# Fitting a minibinder to a haloacid dehalogenase

The target is a bacterial type II haloacid dehalogenase, an enzyme that removes halogens from small organic acids.

Target sequence: MAPIRGYVFDAYGTLFDVHSVIEAGRAITADPATLSATWRQKQLEYTWLRALMGRYEDFWAVTEAALRYAIRRLGLAATDAQVRRLMDAYLTLACFPEVTAALERLAPRPRAILSNGAPRMLAAAVASGGLGPHLQHVLSVDAVKTYKPSPLVYALGPTAMNIPAGELLFVSSNAWDVAGAQAFGYQVAWCNRAGAPAEELGLRAHFEITRLDQLPT

Starting minibinder: SLTPAEQRELDALKETRRVLVEYVRRKAAEDSGDDDPENDALRIYDLSDPRGVVLVSRAIARVEALA

In silico complex, binder last:
Amino acid sequence: MAPIRGYVFDAYGTLFDVHSVIEAGRAITADPATLSATWRQKQLEYTWLRALMGRYEDFWAVTEAALRYAIRRLGLAATDAQVRRLMDAYLTLACFPEVTAALERLAPRPRAILSNGAPRMLAAAVASGGLGPHLQHVLSVDAVKTYKPSPLVYALGPTAMNIPAGELLFVSSNAWDVAGAQAFGYQVAWCNRAGAPAEELGLRAHFEITRLDQLPT
Amino acid sequence: SLTPAEQRELDALKETRRVLVEYVRRKAAEDSGDDDPENDALRIYDLSDPRGVVLVSRAIARVEALA
């Protein structure tokens, strides 16, 4: 295995805990877990569908479209103000408890975000999570107007960091994202926080961990 | 000679450069936007500007040197 010279992280669910977004759903439902599951499923589906259709919209727009679908699909009622408050919950995320210390432990090697998030969403999450001092790059798919798992997206890491993909460790809690990065040529770590089964996409993660403080240095 | 994985990375980087060149052309034709203060407070690389093309070209050269 080539030496790891830098780290590229997925954002939502990997660095940033979306639990507060789930809890915000209590304003419109007694079952916020079901709302959140439907919302996140459609959010990801819409990124894939829009990339395949050639009809890119940024992640803020995709996230709101997914929310409005989930509300209707579940027979819920929400005012525009309630929809806005749910959307705004994405702007005030906390990071998982171990994240800051884990990023510090990896210094001085460069550490970057590579995310489906729109630039304004990522800026807000990094500020709210206090991660700015620990990151050298924050990379959004918006630069290439398509979504993961397109190789155009994964190319952003070696481009920004000036390190070949085979010398970068890509880290994501989403197994499909890990598979996409591996297919592109990254070394990969799957941060399987949820205990989910591996995707049937040919994934052979170099590391499987449950918290970021378990990453190799 | 490049490994198959290195060749796939090189091919993807060249396609990314093609895409970034097109975005730089379009952005230059429509440049009138205000700076976003939240983006200025973070060290976010906007790879859709001319710096992105320079950076991807450097990455291409680095992979080609492995051959």

The site combines a largely hydrophobic surface (Val144, Leu152, Ala155, Pro158, Phe184) with a strand (His137 to Leu139) and neighboring loops. The binder has 67 residues, so every higher number below belongs to the target. All structures and outcomes are computed rather than measured, and real binding may differ.

## 1. Thr16, Val19 and Asp31

Problem: Binder Thr16 touches target Ala155, Val19 touches Leu152, and Asp31 has no regular partner. Is binding impaired by Thr16 to Val, Val19 to Ile and Asp31 to Gly?

Solution: Not at all; predicted binding is enhanced. Val16 meets Val144 and Leu152, and Ile19 also reaches Val144, so the pair probably covers this hydrophobic patch better. This mutant becomes the template, the best design so far, on which further substitutions are made.

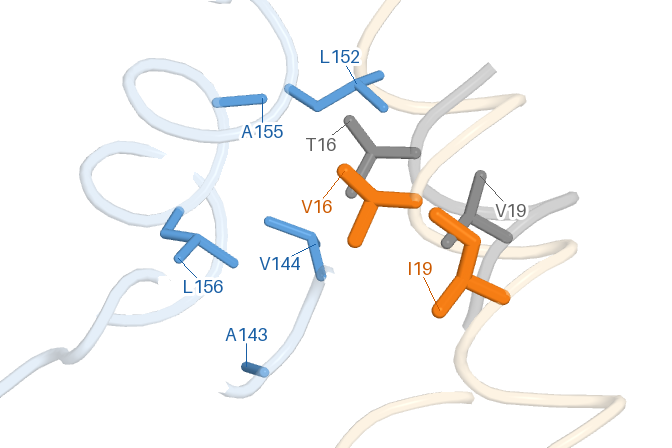
Thr16 to Val and Val19 to Ile near Val144 and Leu152, with old side chains gray, new ones orange and target residues blue. Throughout, dashed lines are the polar contacts of just the one model drawn; a bond that most other predictions lack is treated as absent in the text.

## 2. Glu6, Ala41 and Leu42

Problem: Glu6 makes no lasting contact, Ala41 grazes Ala123, and Leu42 rests on Pro119. Would a mutant with Glu6 to Gln, Ala41 to Leu and Leu42 to Gly be preferred over the template?

Solution: No; neither is predicted to bind better, so the template stays. Leu41 and Gly42 only skim the target, suggesting that the Pro119 contact is dispensable.

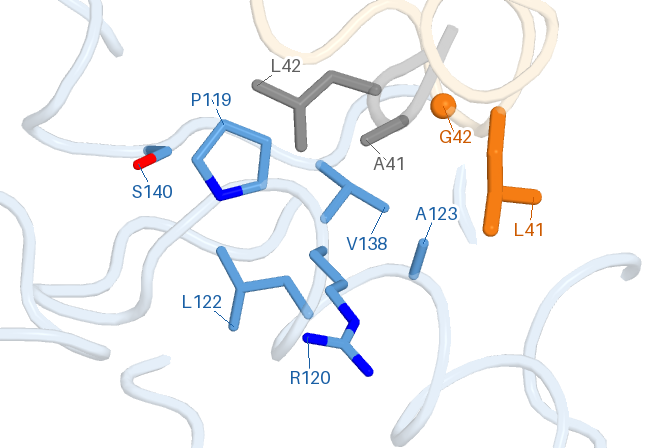
Leu42 to Gly and Ala41 to Leu near Pro119 and Ala123.

## 3. Glu9 and Arg58

Problem: Glu9 lies against Pro158 and Phe184, and Arg58 against Asn162. Do Glu9 to Ile and Arg58 to Glu leave affinity intact?

Solution: No, predicted affinity drops sharply, and no reliable binding arrangement emerges. Branched isoleucine may fit poorly, or the charge reversal at position 58 may hurt.

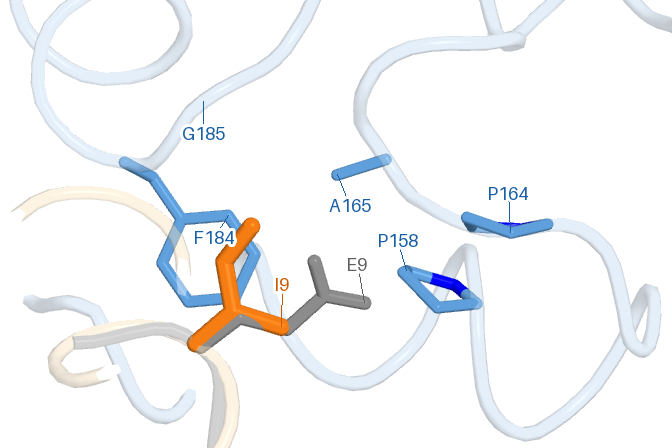
Glu9 to Ile, overlaid on the template's pose, near Pro158 and Phe184.

## 4. Val16, Ile19 and Ile44

Problem: Val16 and Ile19 cover Val144, while loop residue Ile44 brushes Val138. Is binding impaired by Val16 to Leu, Ile19 to Asp and Ile44 to Lys?

Solution: Yes, severely, in the prediction, which cannot place the binder confidently. Burying a charged aspartate against Val144 is one plausible cost.

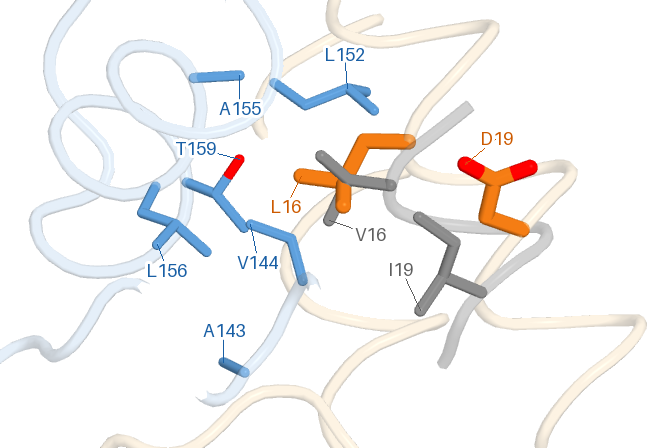
Val16 to Leu and Ile19 to Asp near Val144 and Leu152.

## 5. Glu38 and Leu55

Problem: Glu38 has no consistent partner, and Leu55 just reaches Thr159. Would Glu38 to Ala with Leu55 to Gly be preferred over the template?

Solution: No, the template is expected to bind better. The mutant's placement is uncertain; flexible glycine may destabilize the binder's third helix.

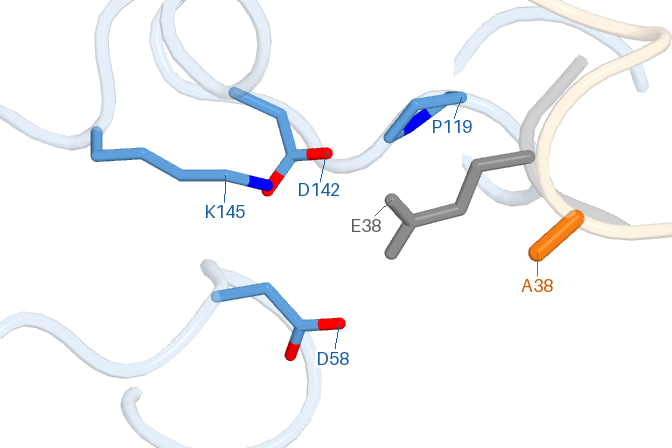
Glu38 to Ala, shown with target Pro119, Asp142 and Lys145.

## 6. Glu6, Glu9 and Leu42

Problem: Glu9 contacts Pro158 and Phe184, Leu42 contacts Pro119, and Glu6 is free. Do Glu6 to Gln, Glu9 to Leu and Leu42 to Gly leave affinity intact?

Solution: No, computed affinity falls steeply, with no dependable pose. Mutant 2 tolerates the same substitutions at positions 6 and 42, so suspicion falls on replacing Glu9.

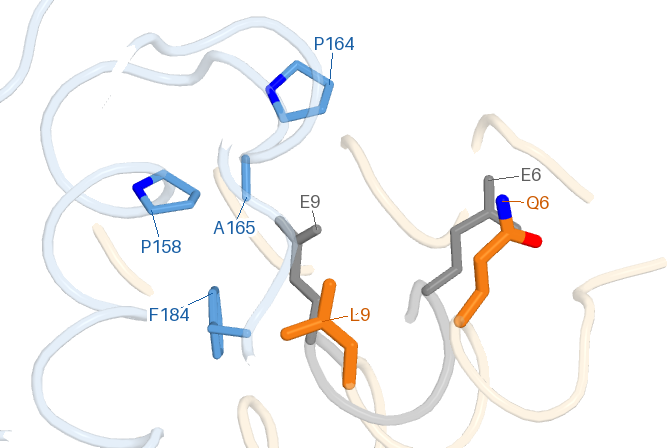
Glu9 to Leu and Glu6 to Gln, overlaid on the template's pose, with Pro158 and Phe184.

## 7. Leu13 and Arg43

Problem: Leu13 lightly touches Ala155 and Thr159; loop residue Arg43 holds no steady contact. Is binding impaired by Leu13 to Val and Arg43 to Leu?

Solution: Yes, modelled binding is greatly impaired, and the pose is unresolved. These sparse contacts do not explain so large a loss.

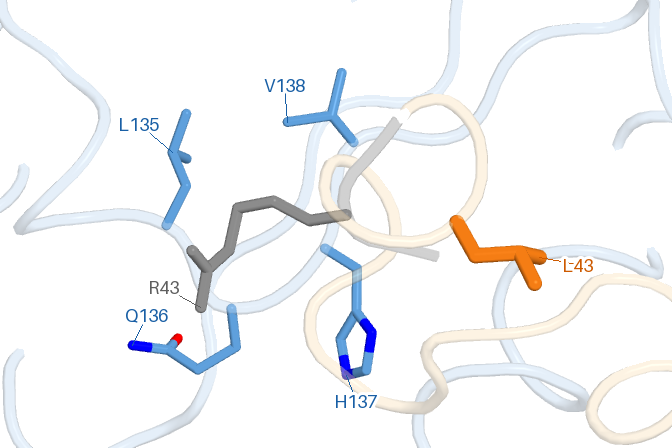
Arg43 to Leu, overlaid on the template's pose, near Gln136 and Val138.

## 8. Tyr23 and Leu55

Problem: Tyr23 lacks a stable partner in this template, and Leu55 grazes Thr159. Would Tyr23 to Arg with Leu55 to Met be preferred for engaging the target?

Solution: Yes, this mutant is predicted to bind better and becomes the template. Arg23 hydrogen-bonds to the backbone of Asp142 and Ala143, despite the nearby positive Lys145, while flexible Met55 settles onto Thr159. Either could explain the gain.

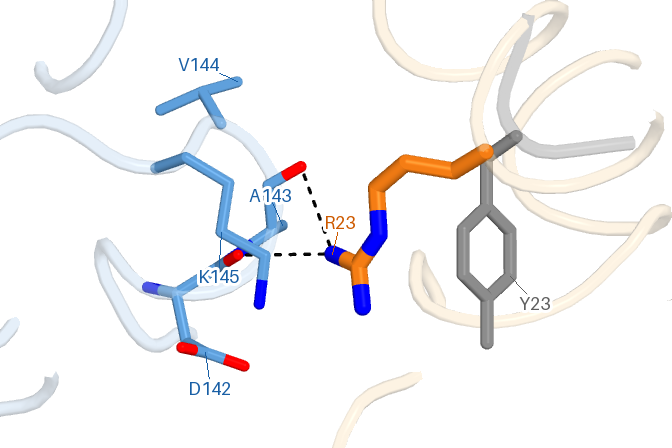
Tyr23 to Arg near Asp142, Ala143 and Lys145.

## 9. Tyr45 and Ala59

Problem: Loop residue Tyr45 leans on Val138, and Ala59 skims Pro158, Thr159 and Asn162. Do Tyr45 to Arg and Ala59 to Gln leave affinity intact?

Solution: Predicted affinity actually increases greatly, making this the new template. Arg45 hydrogen-bonds to His137 and the Gln136 backbone, and both Arg43 and Arg45 pair their backbones with that of Val138. Gln59 lies against Pro158 and hydrogen-bonds to Asn162. Together they probably anchor two separate parts of the site.

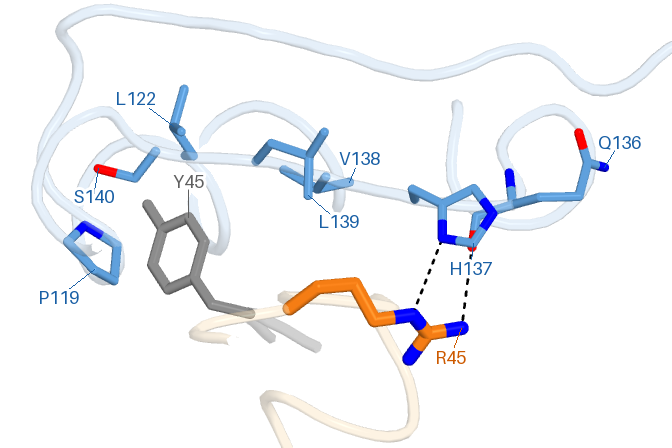
Tyr45 to Arg beside Gln136, His137 and Val138.

## 10. Val16, Leu47 and Arg62

Problem: Val16 covers Val144 and Leu152, Leu47 brushes Leu156 and Thr159, and Arg62 rests on Pro164. Is binding impaired by Val16 to Glu, Leu47 to Tyr and Arg62 to Val?

Solution: Yes, predicted binding suffers heavily, leaving no trustworthy pose. A charge in the hydrophobic patch is a likely contributor.

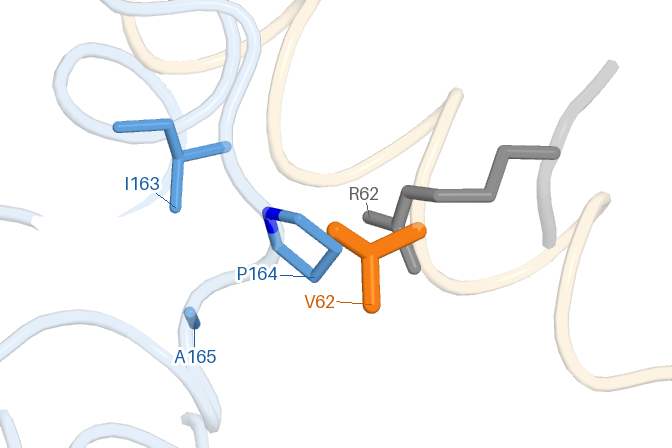
Arg62 to Val, overlaid on the template's pose, near Pro164.

## 11. Ala12, Gln59 and Arg62

Problem: Ala12 nestles against Pro151 and Leu152, Gln59 bonds to Asn162, and Arg62 touches Pro164. Would a mutant with Ala12 to Arg, Gln59 to Lys and Arg62 to Ala be preferred?

Solution: No, the template is expected to bind far better. The mutant has no clear placement; arginine may crowd position 12, though all three substitutions could contribute.

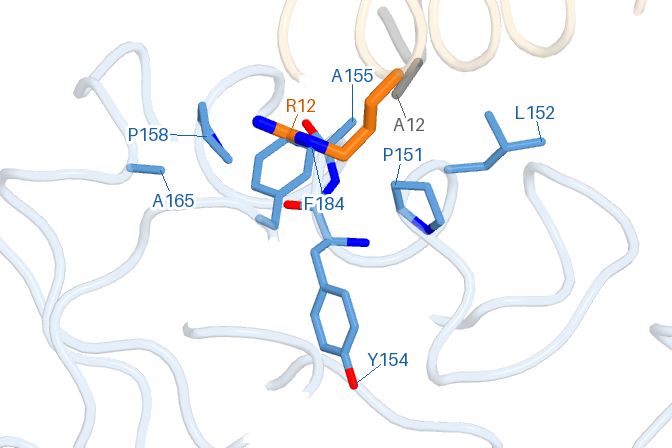
Ala12 to Arg, overlaid on the template's pose, near Pro151 and Leu152.

## 12. Arg23 and Arg45

Problem: Arg23 hydrogen-bonds to Ala143, and Arg45 to Gln136, His137 and Val138. Do Arg23 to Tyr and Arg45 to Val leave affinity intact?

Solution: No, computed affinity drops. Tyr23 finds no lasting partner and Val45 keeps only Leu139, so the missing hydrogen bonds probably matter.

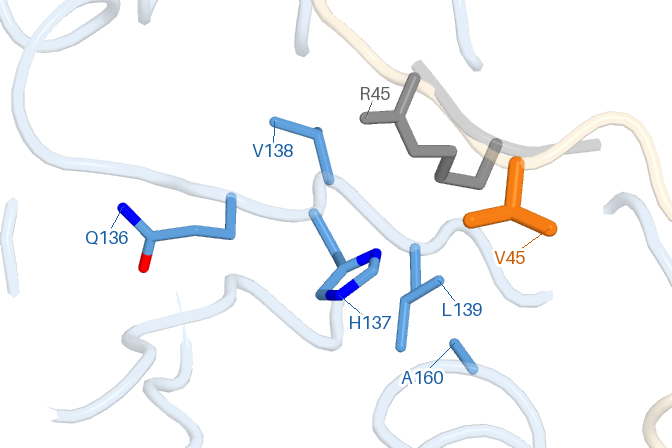
Arg45 to Val beside His137, Val138 and Leu139.

## 13. Ala12 and Arg23

Problem: Ala12 sits against Pro151 and Leu152, and Arg23 against Ala143. Is binding impaired by Ala12 to Met and Arg23 to Trp?

Solution: Yes, modelled binding is much weaker. The binder adopts a different pose, with Trp23 at Pro151, Ala183 and Phe184 and Met12 making only glancing contacts. The added bulk may not fit the earlier arrangement.

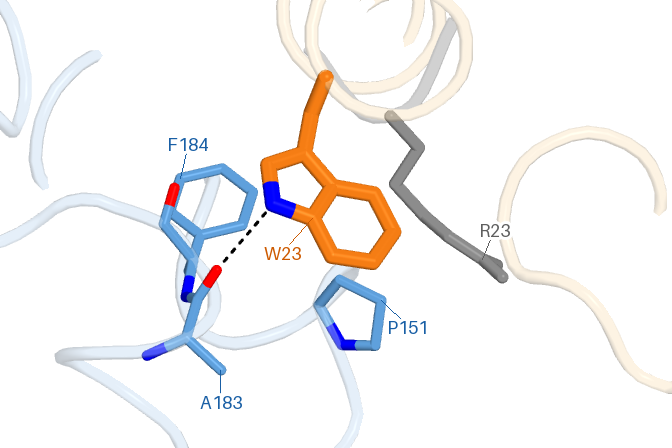
Arg23 to Trp near Pro151, Ala183 and Phe184, with the template overlaid on the mutant's pose.

## 14. Leu42, Arg58 and Arg62

Problem: Leu42 now contacts Ala123 and Ala127, Arg58 grazes Asn162, and Arg62 meets Pro164. Would a mutant with Leu42 to Phe, Arg58 to Leu and Arg62 to Tyr be preferred?

Solution: No, the prediction strongly favors the template and cannot position the mutant reliably. The rings may fit poorly, or losing two positive charges may hurt.

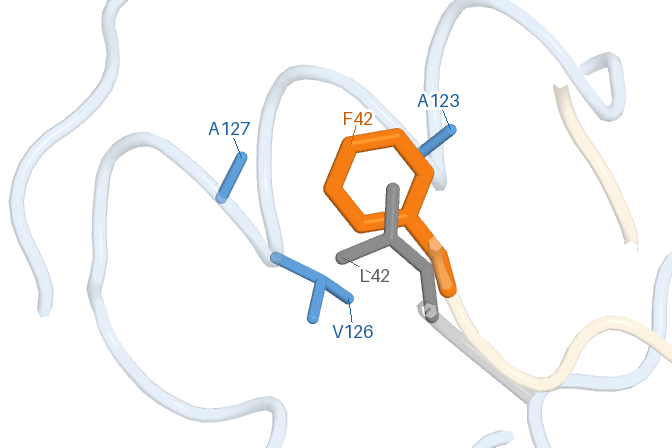
Leu42 to Phe near Ala123, Val126 and Ala127.

## 15. Arg45 and Gly52

Problem: Arg45 bonds along the target strand, and Gly52 just reaches Thr159. Do Arg45 to Tyr and Gly52 to Asn leave affinity intact?

Solution: No, predicted affinity declines. Tyr45 keeps the Val138 backbone pairing and touches Leu139, Leu156 and Ala160, but lacks the bonds to Gln136 and His137. Val16 also leaves Val144 and Leu152. The new packing apparently cannot compensate.

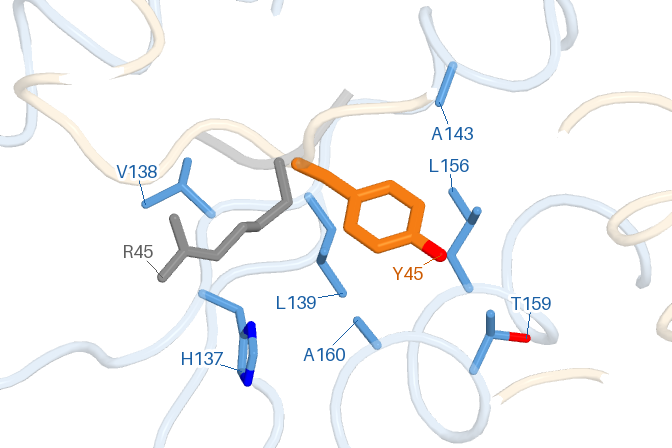
Arg45 to Tyr near His137, Leu139 and Leu156.

## 16. Ala12 and Arg62

Problem: Ala12 touches Pro151 and Leu152, while Arg62 lies on Pro164. Is binding impaired by Ala12 to Thr and Arg62 to Ala?

Solution: Yes, computed binding is far weaker. Thr12 adds Phe184, but Glu9 loses it, Leu13 leaves Ala155, and Ala62 no longer holds Pro164. Crowding along the first helix, the shortened residue 62, or both may be responsible.

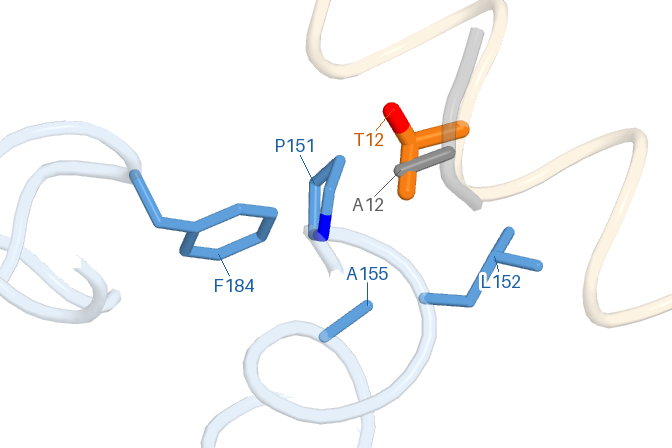
Ala12 to Thr near Pro151, Leu152 and Phe184.

## 17. Leu13 and Gln59

Problem: Leu13 rests on Ala155, and Gln59 engages Pro158 and Asn162. Would Leu13 to Thr with Gln59 to Phe be preferred over the template?

Solution: No, the template is predicted to bind much better, and the mutant's pose is doubtful. Threonine offers less hydrophobic surface and phenylalanine cannot replace glutamine's hydrogen bond; either may matter.

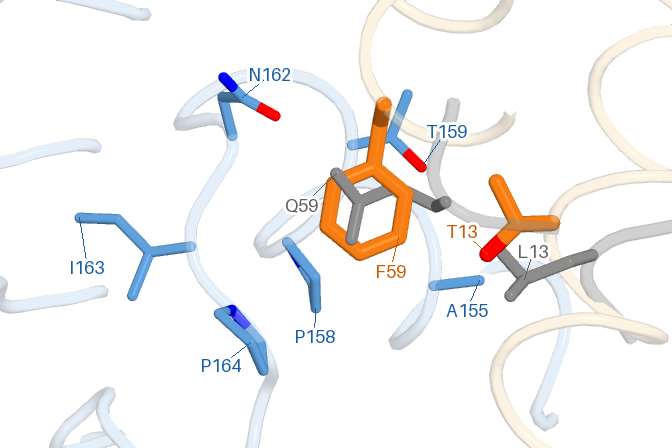
Gln59 to Phe and Leu13 to Thr near Ala155, Pro158 and Asn162.

## 18. Met55 and Gln59

Problem: Met55 spans Thr159 and Ala160, and Gln59 reaches Pro158 and Asn162. Do Met55 to Val and Gln59 to Ala leave affinity intact?

Solution: No, expected affinity plunges, with no convincing pose. Shortening both side chains probably loosens the third helix's hold.

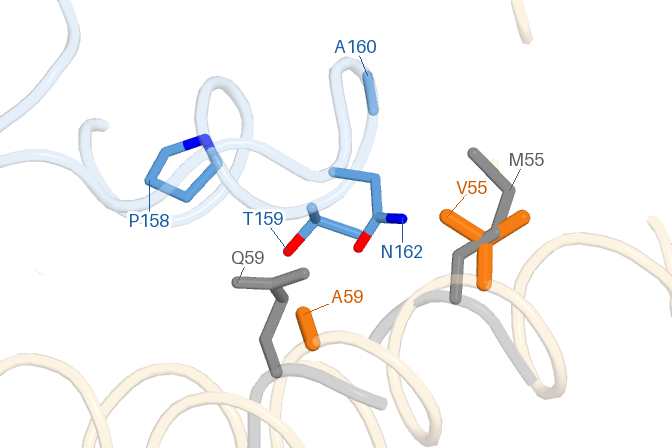
Gln59 to Ala and Met55 to Val near Pro158, Thr159 and Asn162.

## What this target wants

The best design is mutant 9, predicted to bind far better than the start, with a confidently modelled interface. It carries Thr16 to Val, Val19 to Ile, Tyr23 to Arg, Asp31 to Gly, Tyr45 to Arg, Leu55 to Met and Ala59 to Gln.

Final sequence: SLTPAEQRELDALKEVRRILVERVRRKAAEGSGDDDPENDALRIRDLSDPRGVVMVSRQIARVEALA

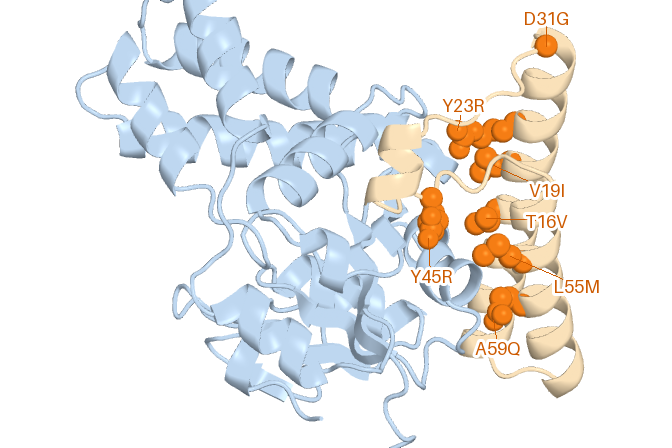
The final complex, with the target pale blue, the binder pale orange and side chains that differ from the start as orange spheres.

Every mutant combines substitutions, so individual preferences remain inferences. On the binder's first helix, the predictions favor hydrophobic Val16 and Ile19 over target Val144, small Ala12 beside Pro151, Leu13 on Ala155, Glu9 against Phe184, and Arg23 donating a hydrogen bond to the Ala143 backbone.

In the binder's loop, they favor Arg43 and Arg45 pairing with the Val138 backbone, with Arg45 also bonding to Gln136 and His137. On the third helix, they favor side chains with reach: Met55 over Thr159 and Ala160, polar Gln59 at Asn162, and Arg62 on Pro164.

The predictions disfavor combinations that put charge at binder positions 16 or 19, enlarge Ala12, make position 9 hydrophobic, replace Arg45, or shorten the third helix's contacting side chains.